Q: What surface of the target does the binder cover?

A: The target is a DUF4265 domain-containing protein from Bacteroidota, and the binder lies across strands and adjoining loops, where exposed hydrophobic side chains are bordered by charged ones. Every structure and binding effect described here is computed, not measured.

Q: Here is the target sequence: MSDNLEKILVRYYSDVLEEIVVETLWAEIINSDDGLYKIDNIPFYGPGFSSGDIVFAEYDEDEERITYRKVVEHSGNSTIQIIVLDENIDVMELRKEFESLGCESEGMGNKYFVMEVPFNISYSIIFKKLSELSDNEKIGFAEPNISQKHSSEK

And here is the starting minibinder, 63 residues long: MTKAEKLEVVYDEFAELVREAAEAGTFYYDRVGEIEDLDEVFQDDPDEIIALFLGVVLKIYNN

In silico complex, binder last:
Amino acid sequence: MSDNLEKILVRYYSDVLEEIVVETLWAEIINSDDGLYKIDNIPFYGPGFSSGDIVFAEYDEDEERITYRKVVEHSGNSTIQIIVLDENIDVMELRKEFESLGCESEGMGNKYFVMEVPFNISYSIIFKKLSELSDNEKIGFAEPNISQKHSSEK
Amino acid sequence: MTKAEKLEVVYDEFAELVREAAEAGTFYYDRVGEIEDLDEVFQDDPDEIIALFLGVVLKIYNN
Repeated sequence: MSDNLEKILVRYYSDVLEEIVVETLWAEIINSDDGLYKIDNIPFYGPGFSSGDIVFAEYDEDEERITYRKVVEHSGNSTIQIIVLDENIDVMELRKEFESLGCESEGMGNKYFVMEVPFNISYSIIFKKLSELSDNEKIGFAEPNISQKHSSEK
Repeated sequence: MTKAEKLEVVYDEFAELVREAAEAGTFYYDRVGEIEDLDEVFQDDPDEIIALFLGVVLKIYNN
């Protein structure tokens, strides 16, 4: 584990909740003097960026935390939110299936996980699997941040 | 059940589980680094975790 980590507060407006939401994410310090950090968690709320993105963040006196301001450079990774609907599906087994295809994931409880689709893998295969599971009512999924590359591959 | 009806059931079950876990001081959480700051996210405010889940349900439902 790198000792070069900083926790970033992310506050953004959620269109679906119609309110401001907050989460904290670990990030690698790229250059603290310039406020540059590389996101090292997969965002749960889907704030329009992905793990691996470089963001600008700065200390915010009202938040008393290093706080996200904007994306500086997109990694090309994409973020998917997945809710398991079928009681017979084990969330950890499903996460392992996507991990065998090259994705990474982070979970909460036994029904929800977020998934990173790395830039270097084809989204067509991932999207096909997601769609088949969703069409069979085994999962619901959302695409809060899909890179330009992955969007073209659907 | 329709997908929408399944989402509502899962949301209700998730919300109940989060409240029970918060009362018991237990909740499975698979995120790097959460051991150092595990309590910051949800132990004192389970309603934020439930709101997170609702937001995801609504994104899926509206998609």

Each step edits the parent sequence, meaning the best binder so far. What happens with I60Q?

A: Ile60, in the binder's second helix, rests against target Ile83, Gly140 and Phe141. The edit is predicted to diminish binding sharply. No reliable pose emerges, so the new contacts are unknown, but a polar amide probably suits this nonpolar patch poorly.

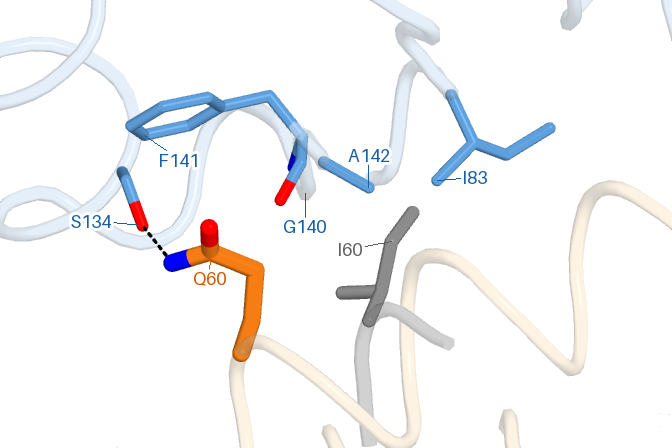
I60Q near target Ile83, Gly140 and Phe141, with the old side chain gray, the new one orange and target residues blue. Each close-up shows one of several predicted models, with close polar atoms joined by dashes; only those that persist from model to model count as bonds in the text.

Q: What about G55W?

A: Gly55, in the second helix, only grazes target Val16 and Leu17. The variant is expected to be a much weaker binder. Its placement is uncertain; there may be too little room for an indole where the helix passes this target loop.

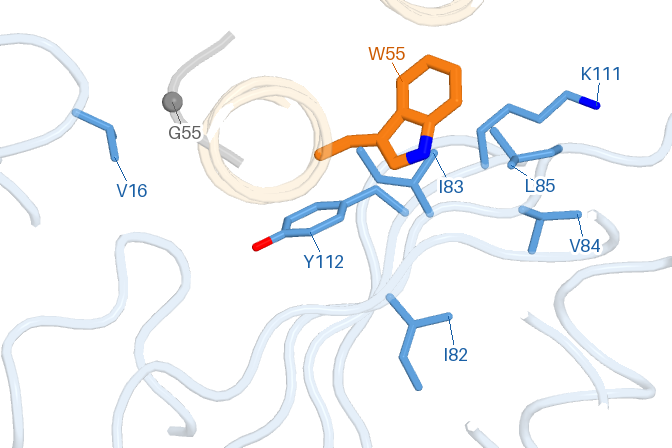
G55W laid onto the parent's pose, with target Val16, Ile83 and Tyr112.

Q: And G55L?

A: This replaces the same glycine beside target Val16 and Leu17. The predicted effect is strongly negative. Again no dependable pose appears, suggesting that even a side chain smaller than tryptophan crowds the site.

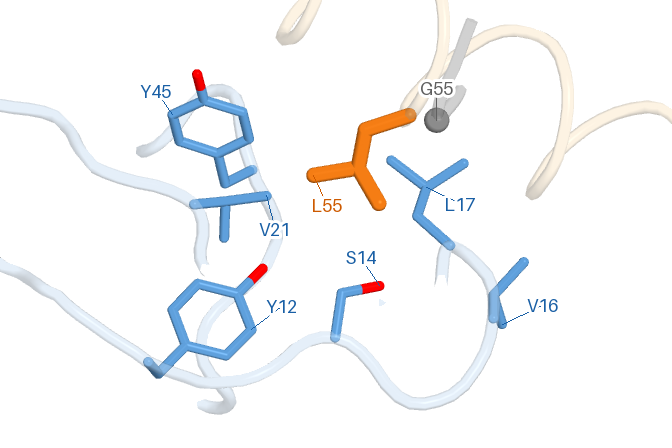
G55L with target Val16, Leu17 and Tyr45.

Q: What does F14K do?

A: Phe14, in the first helix, leans on target Met108. Lysine here is predicted to diminish binding greatly. The complex is unresolved, but the likely cost is trading a favorable pairing of aromatic ring and methionine for a charge that prefers water.

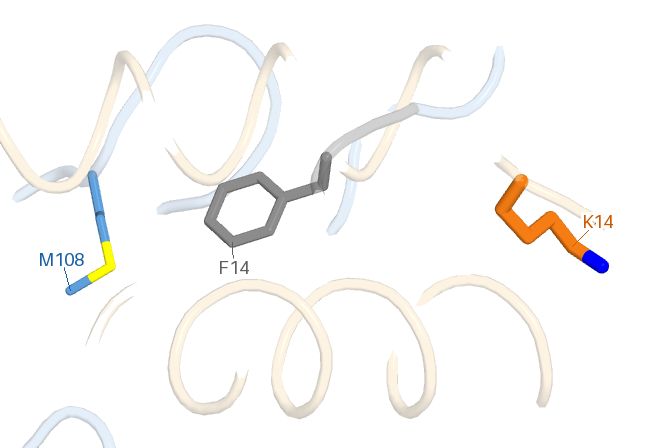
F14K laid onto the parent's pose, with target Met108.

Q: How does E13I fare?

A: Glu13, in the first helix, sits near the like charge of target Glu87. The predicted effect is negative and large. There is no trustworthy pose, and the contacts don't explain the result, since removing a repulsion would ordinarily help.

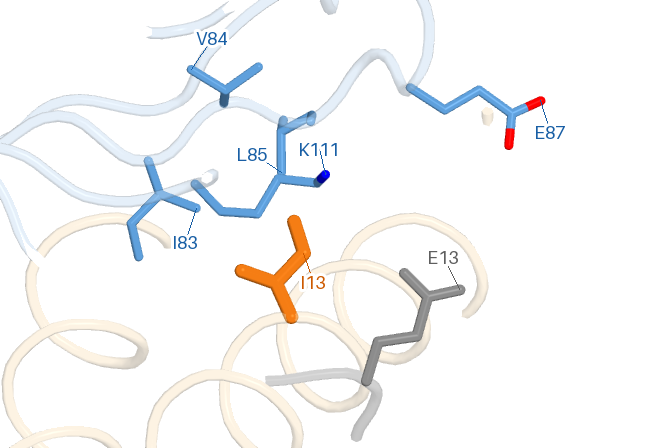
E13I with target Leu85, Glu87 and Lys111.

Q: What is the effect of I60E?

A: This replaces the binder isoleucine that lies against target Ile83, Gly140 and Phe141. Glutamate is predicted to diminish binding by a wide margin. The binder cannot be placed with confidence, but as with glutamine, a polar group is probably a poor match for this patch, and burying a charge would add to the cost.

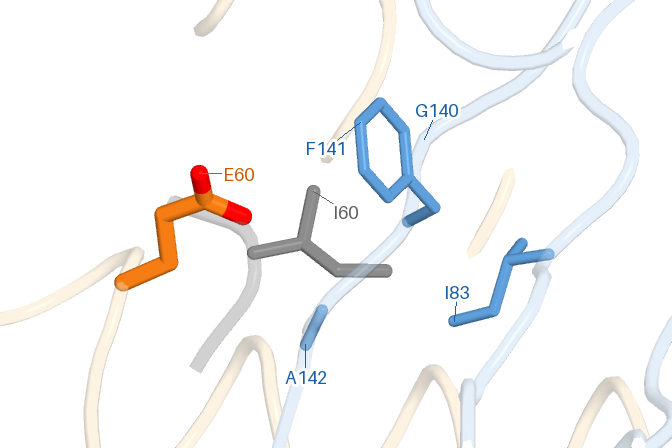
I60E laid onto the parent's pose, with target Ile83, Gly140, Phe141 and Ala142.

Q: And E48V?

A: Glu48, in the second helix, has no persistent contact with the target. This variant is expected to be a far weaker binder. It lacks a clear pose, and the cause may lie within the binder, as valine favors helices less than glutamate does.

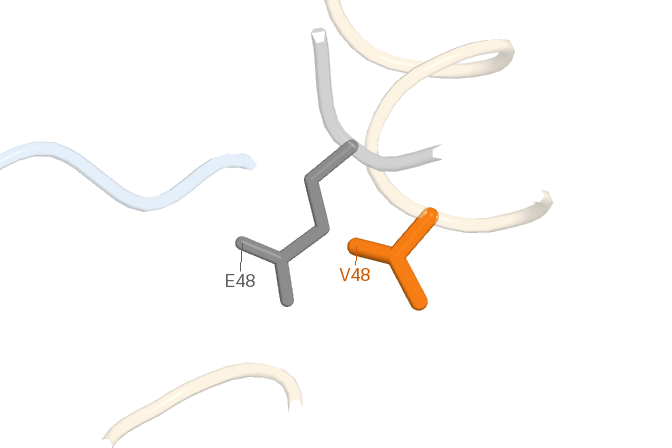
E48V, with no target residue near enough to be drawn.

Q: What comes of G33K?

A: Gly33 lies in the binder's loop, without a steady target partner. The edit is predicted to diminish binding severely. No arrangement is convincing, and no lost contact accounts for it; perhaps the loop needs backbone angles that glycine adopts most easily.

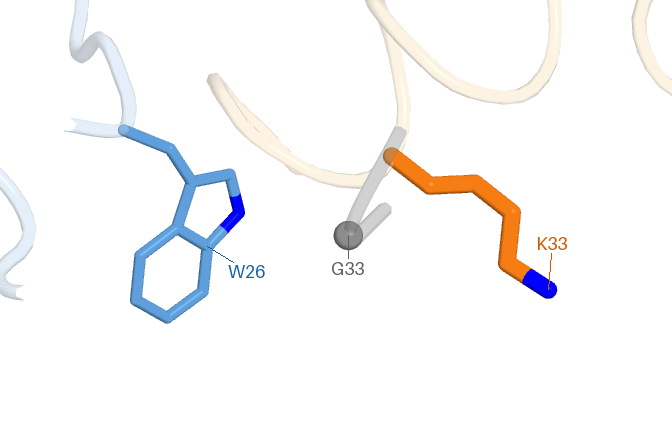
G33K laid onto the parent's pose, with target Trp26.

Q: What about K59R?

A: Lys59, in the second helix, touches target Val16 and hydrogen-bonds to the backbone of Tyr45 and Gly46. Arginine is predicted to boost binding greatly, and this variant becomes the parent sequence. Arg59 keeps the bond to target Tyr45, adds one to Gln81, and lies against Ala142 and Pro144. Its broad, flat guanidinium group plausibly combines hydrogen bonding and packing better than lysine's amine. Elsewhere, binder Leu52 gains contact with target Val21 and binder Val56 with target Tyr45, while binder Lys3 loses its contacts.

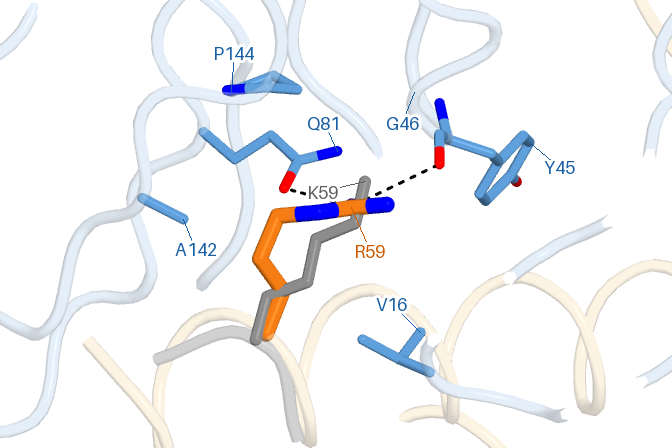
K59R with target Tyr45, Gln81, Ala142 and Pro144.

Q: How does R31Y+F53W compare?

A: Binder Arg31, in the loop, forms a salt bridge with target Glu106, while binder Phe53, in the second helix, nestles against target Ile83 and Tyr112. The pair has a strongly negative predicted effect. With no reliable pose, the cause could be the lost charge pair, the bulkier ring or both.

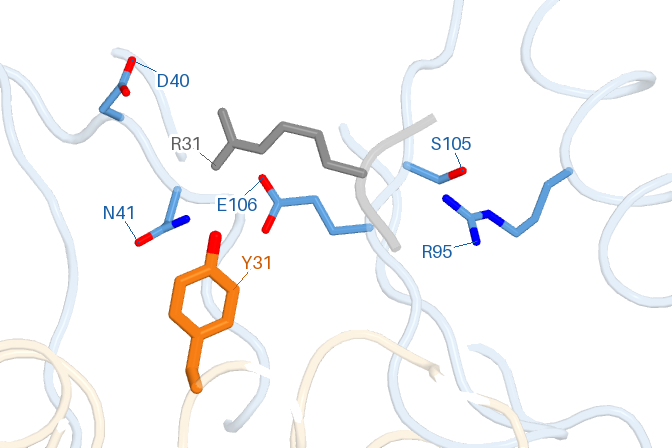
R31Y laid onto the parent's pose, with target Asp40, Arg95 and Glu106.

Q: And V57E?

A: Val57, in the second helix, lightly brushes target Ile83. The variant is expected to be a much weaker binder. Its contacts cannot be assigned, but a carboxylate so near the hydrophobic patch would probably be costly to strip of water.

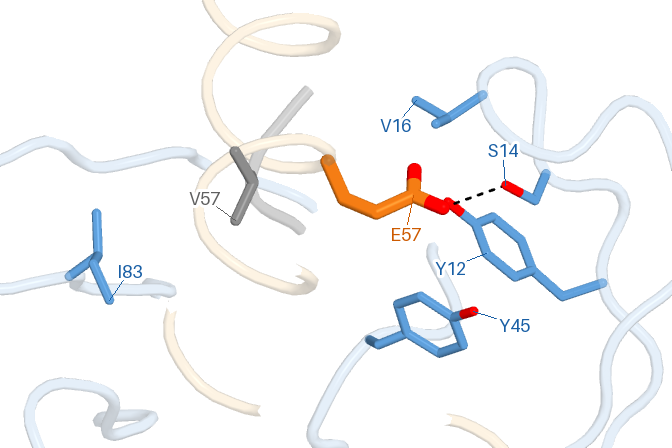
V57E with target Val16, Tyr45 and Ile83.

Q: What happens with V32N+A51H?

A: Binder Val32, in the loop, skims target Arg95 and Ser105, and binder Ala51, in the second helix, just reaches target Leu17. The variant is expected to be a stronger binder, and both edits join K59R in the parent sequence. His51 settles against target Leu17 and Glu19 and hydrogen-bonds to the latter, while binder Asn32 only grazes target Glu104 and Ser105. Binder Asp39 also gains contacts with target Lys7 and Thr24. Histidine's longer reach is a plausible explanation, but neither edit is tested alone.

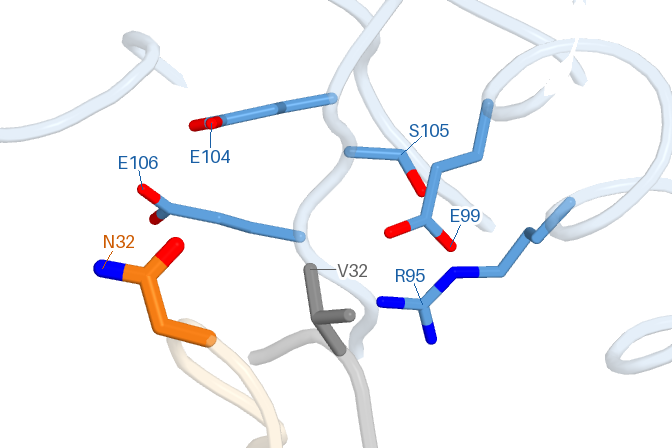
V32N with target Arg95, Glu104 and Ser105.

Q: What does F42P do?

A: Phe42, in the loop, lies on target Val22 and Glu23. The predicted effect is about neutral, so the parent sequence stays. Pro42 meets target Thr24, Leu25 and Trp26 instead. Its binder neighbors Glu40 and Gln43 gain hydrogen bonds while Asp39 loses one, suggesting that the loop swaps one set of contacts for a comparable set.

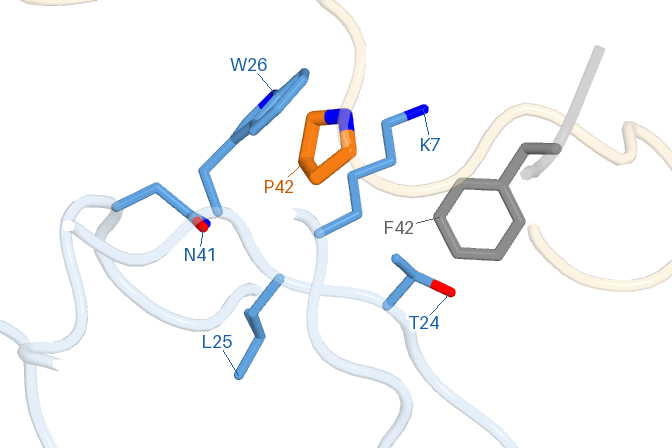
F42P with target Thr24, Leu25 and Trp26, the old binder laid onto the new pose.

Q: And Y28T+L52F?

A: Binder Tyr28, in the loop, has glancing contact with target Met108; binder Leu52, in the second helix, sits against target Val21 and Tyr45. Together the edits are predicted to diminish binding. Thr28 has no steady partner, while Phe52 reaches target Glu23, Phe44, Tyr45 and Met108. Contacts also change at binder Arg31, Asp39 and Val41, so the loop may be displaced, though either edit could be responsible.

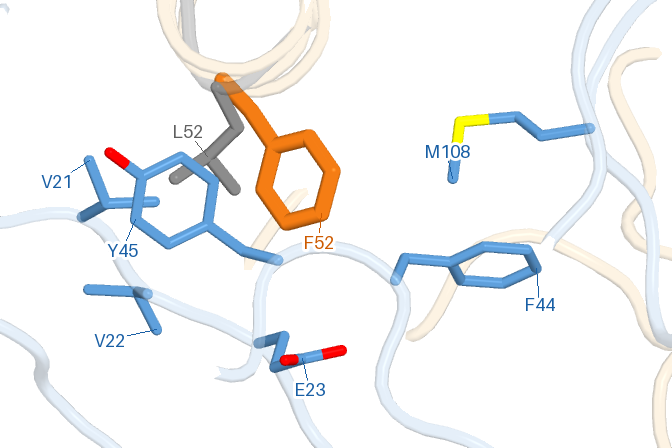
L52F with target Glu23, Phe44, Tyr45 and Met108.

Q: What about F42D+G55E?

A: Binder Phe42 covers target Val22 and Glu23, and binder Gly55 passes close to target Val16 and Leu17. The predicted effect is strongly negative. Asp42 holds no steady contact, and although Glu55 hydrogen-bonds to target Ser14, the pose shifts, taking binder Leu7 off target Ile83 and Leu85. This fits the idea that position 55 has little room, without isolating that edit.

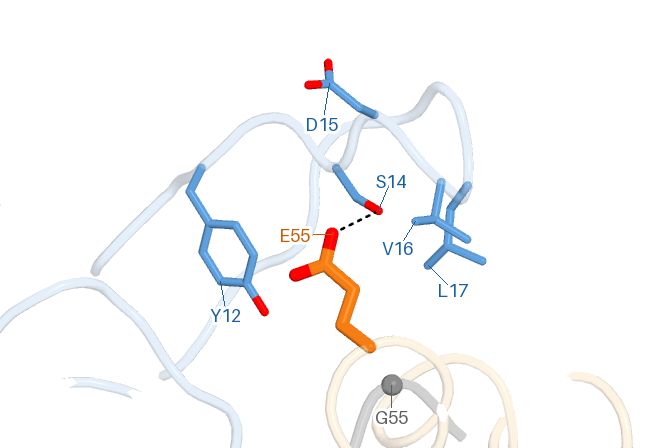
G55E with target Ser14, Val16 and Leu17.

Q: How does L17Y fare?

A: The binder's Leu17, in the first helix, touches target Gly109. Predicted binding is essentially unchanged, and the edit is not kept. Tyrosine meets the same glycine, so the larger ring apparently adds little.

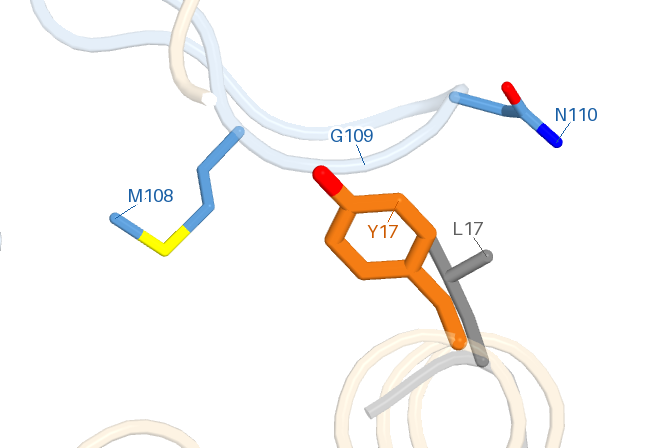
L17Y with target Met108, Gly109 and Asn110.

Q: And R59D?

A: In the parent sequence, Arg59 contacts target Val16, Ala142 and Pro144 and hydrogen-bonds to Gln81. The variant is expected to be a weaker binder. Of those partners Asp59 retains only Val16, probably because it is too short to span the site.

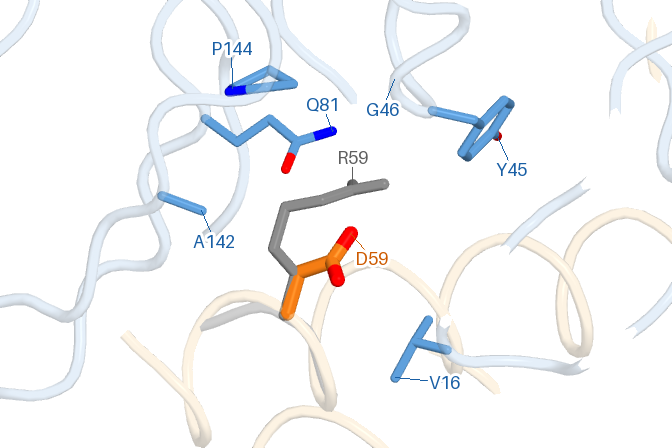
R59D with target Val16, Gln81, Ala142 and Pro144.

Q: What does I60Q do in the present parent sequence?

A: Ile60 now fits against target Gln81, Ile83, Gly140, Phe141 and Ala142. The edit is again predicted to diminish binding sharply. No credible pose remains, which suggests that the retained edits cannot make up for losing this hydrophobic anchor.

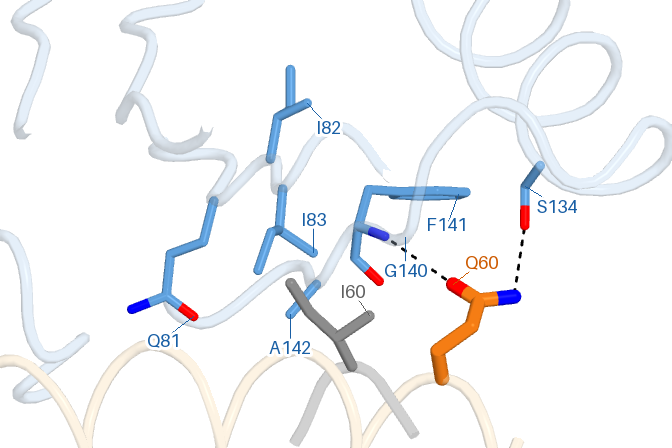
I60Q with target Gln81, Ile83, Phe141 and Ala142.

Q: What about Y11F+F42D?

A: Tyr11, in the first helix, has no lasting target contact, and Phe42 rests on target Val22 and Glu23. The predicted effect is about neutral, leaving the parent sequence in place. Phe11 also finds no partner, while Asp42 forms a salt bridge with target Lys7 as binder Asp39 loses contact there, possibly an even trade. Aspartate being tolerated here points toward G55E as the main problem in F42D+G55E.

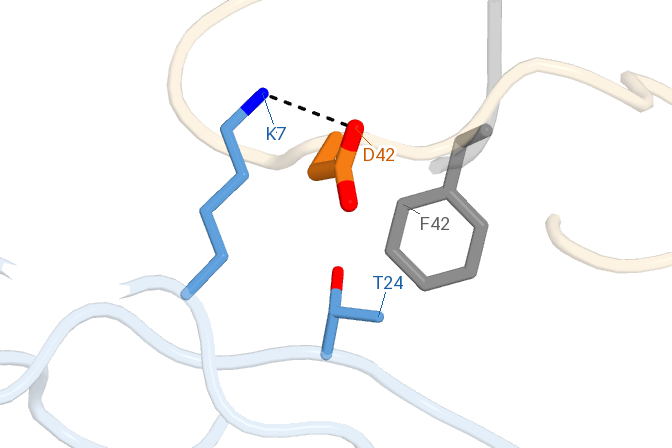
F42D with target Lys7 and Thr24, the old binder laid onto the new pose.

Q: Which design comes out best overall?

A: The one carrying V32N+A51H+K59R, which is expected to be a much stronger binder than the start: MTKAEKLEVVYDEFAELVREAAEAGTFYYDRNGEIEDLDEVFQDDPDEIIHLFLGVVLRIYNN

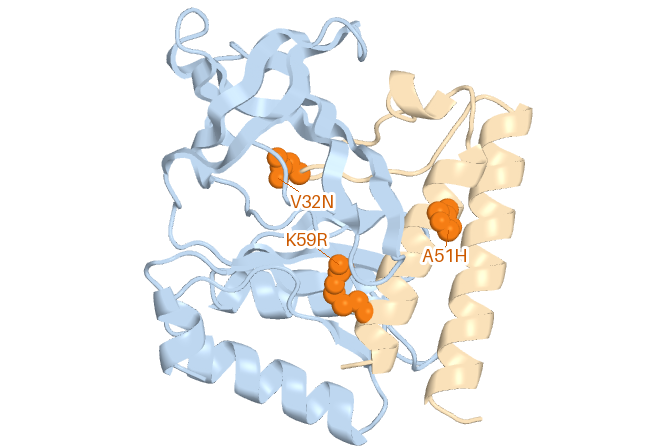
The whole final complex, with the target pale blue, the binder pale orange and side chains that differ from the start as orange spheres.

Q: What does this target want from a binder?

A: The predictions favor a hydrophobic face on the second helix, with Leu52, Phe53, Val56 and Ile60 covering the area around target Tyr45, Ile83, Tyr112 and Phe141. Beside it they favor arginine at binder position 59, reaching target Gln81, and His51 by target Glu19, introduced together with binder Asn32. The first helix supplies Leu7 against target Ile83 and Leu85, and Phe14 against target Met108. In the loop, Asp30, Arg31 and Asp39 pair with target Arg95, Glu106 and Lys7 respectively, though no step isolates their value.

The predictions disfavor polar or charged replacements for binder Ile60, lysine at 14, glutamate at 57 and added bulk at Gly55. They also warn against treating Glu13, Gly33 and Glu48 as free to change just because they lack favorable target contacts. Binder positions 11, 17 and 42 appear more forgiving.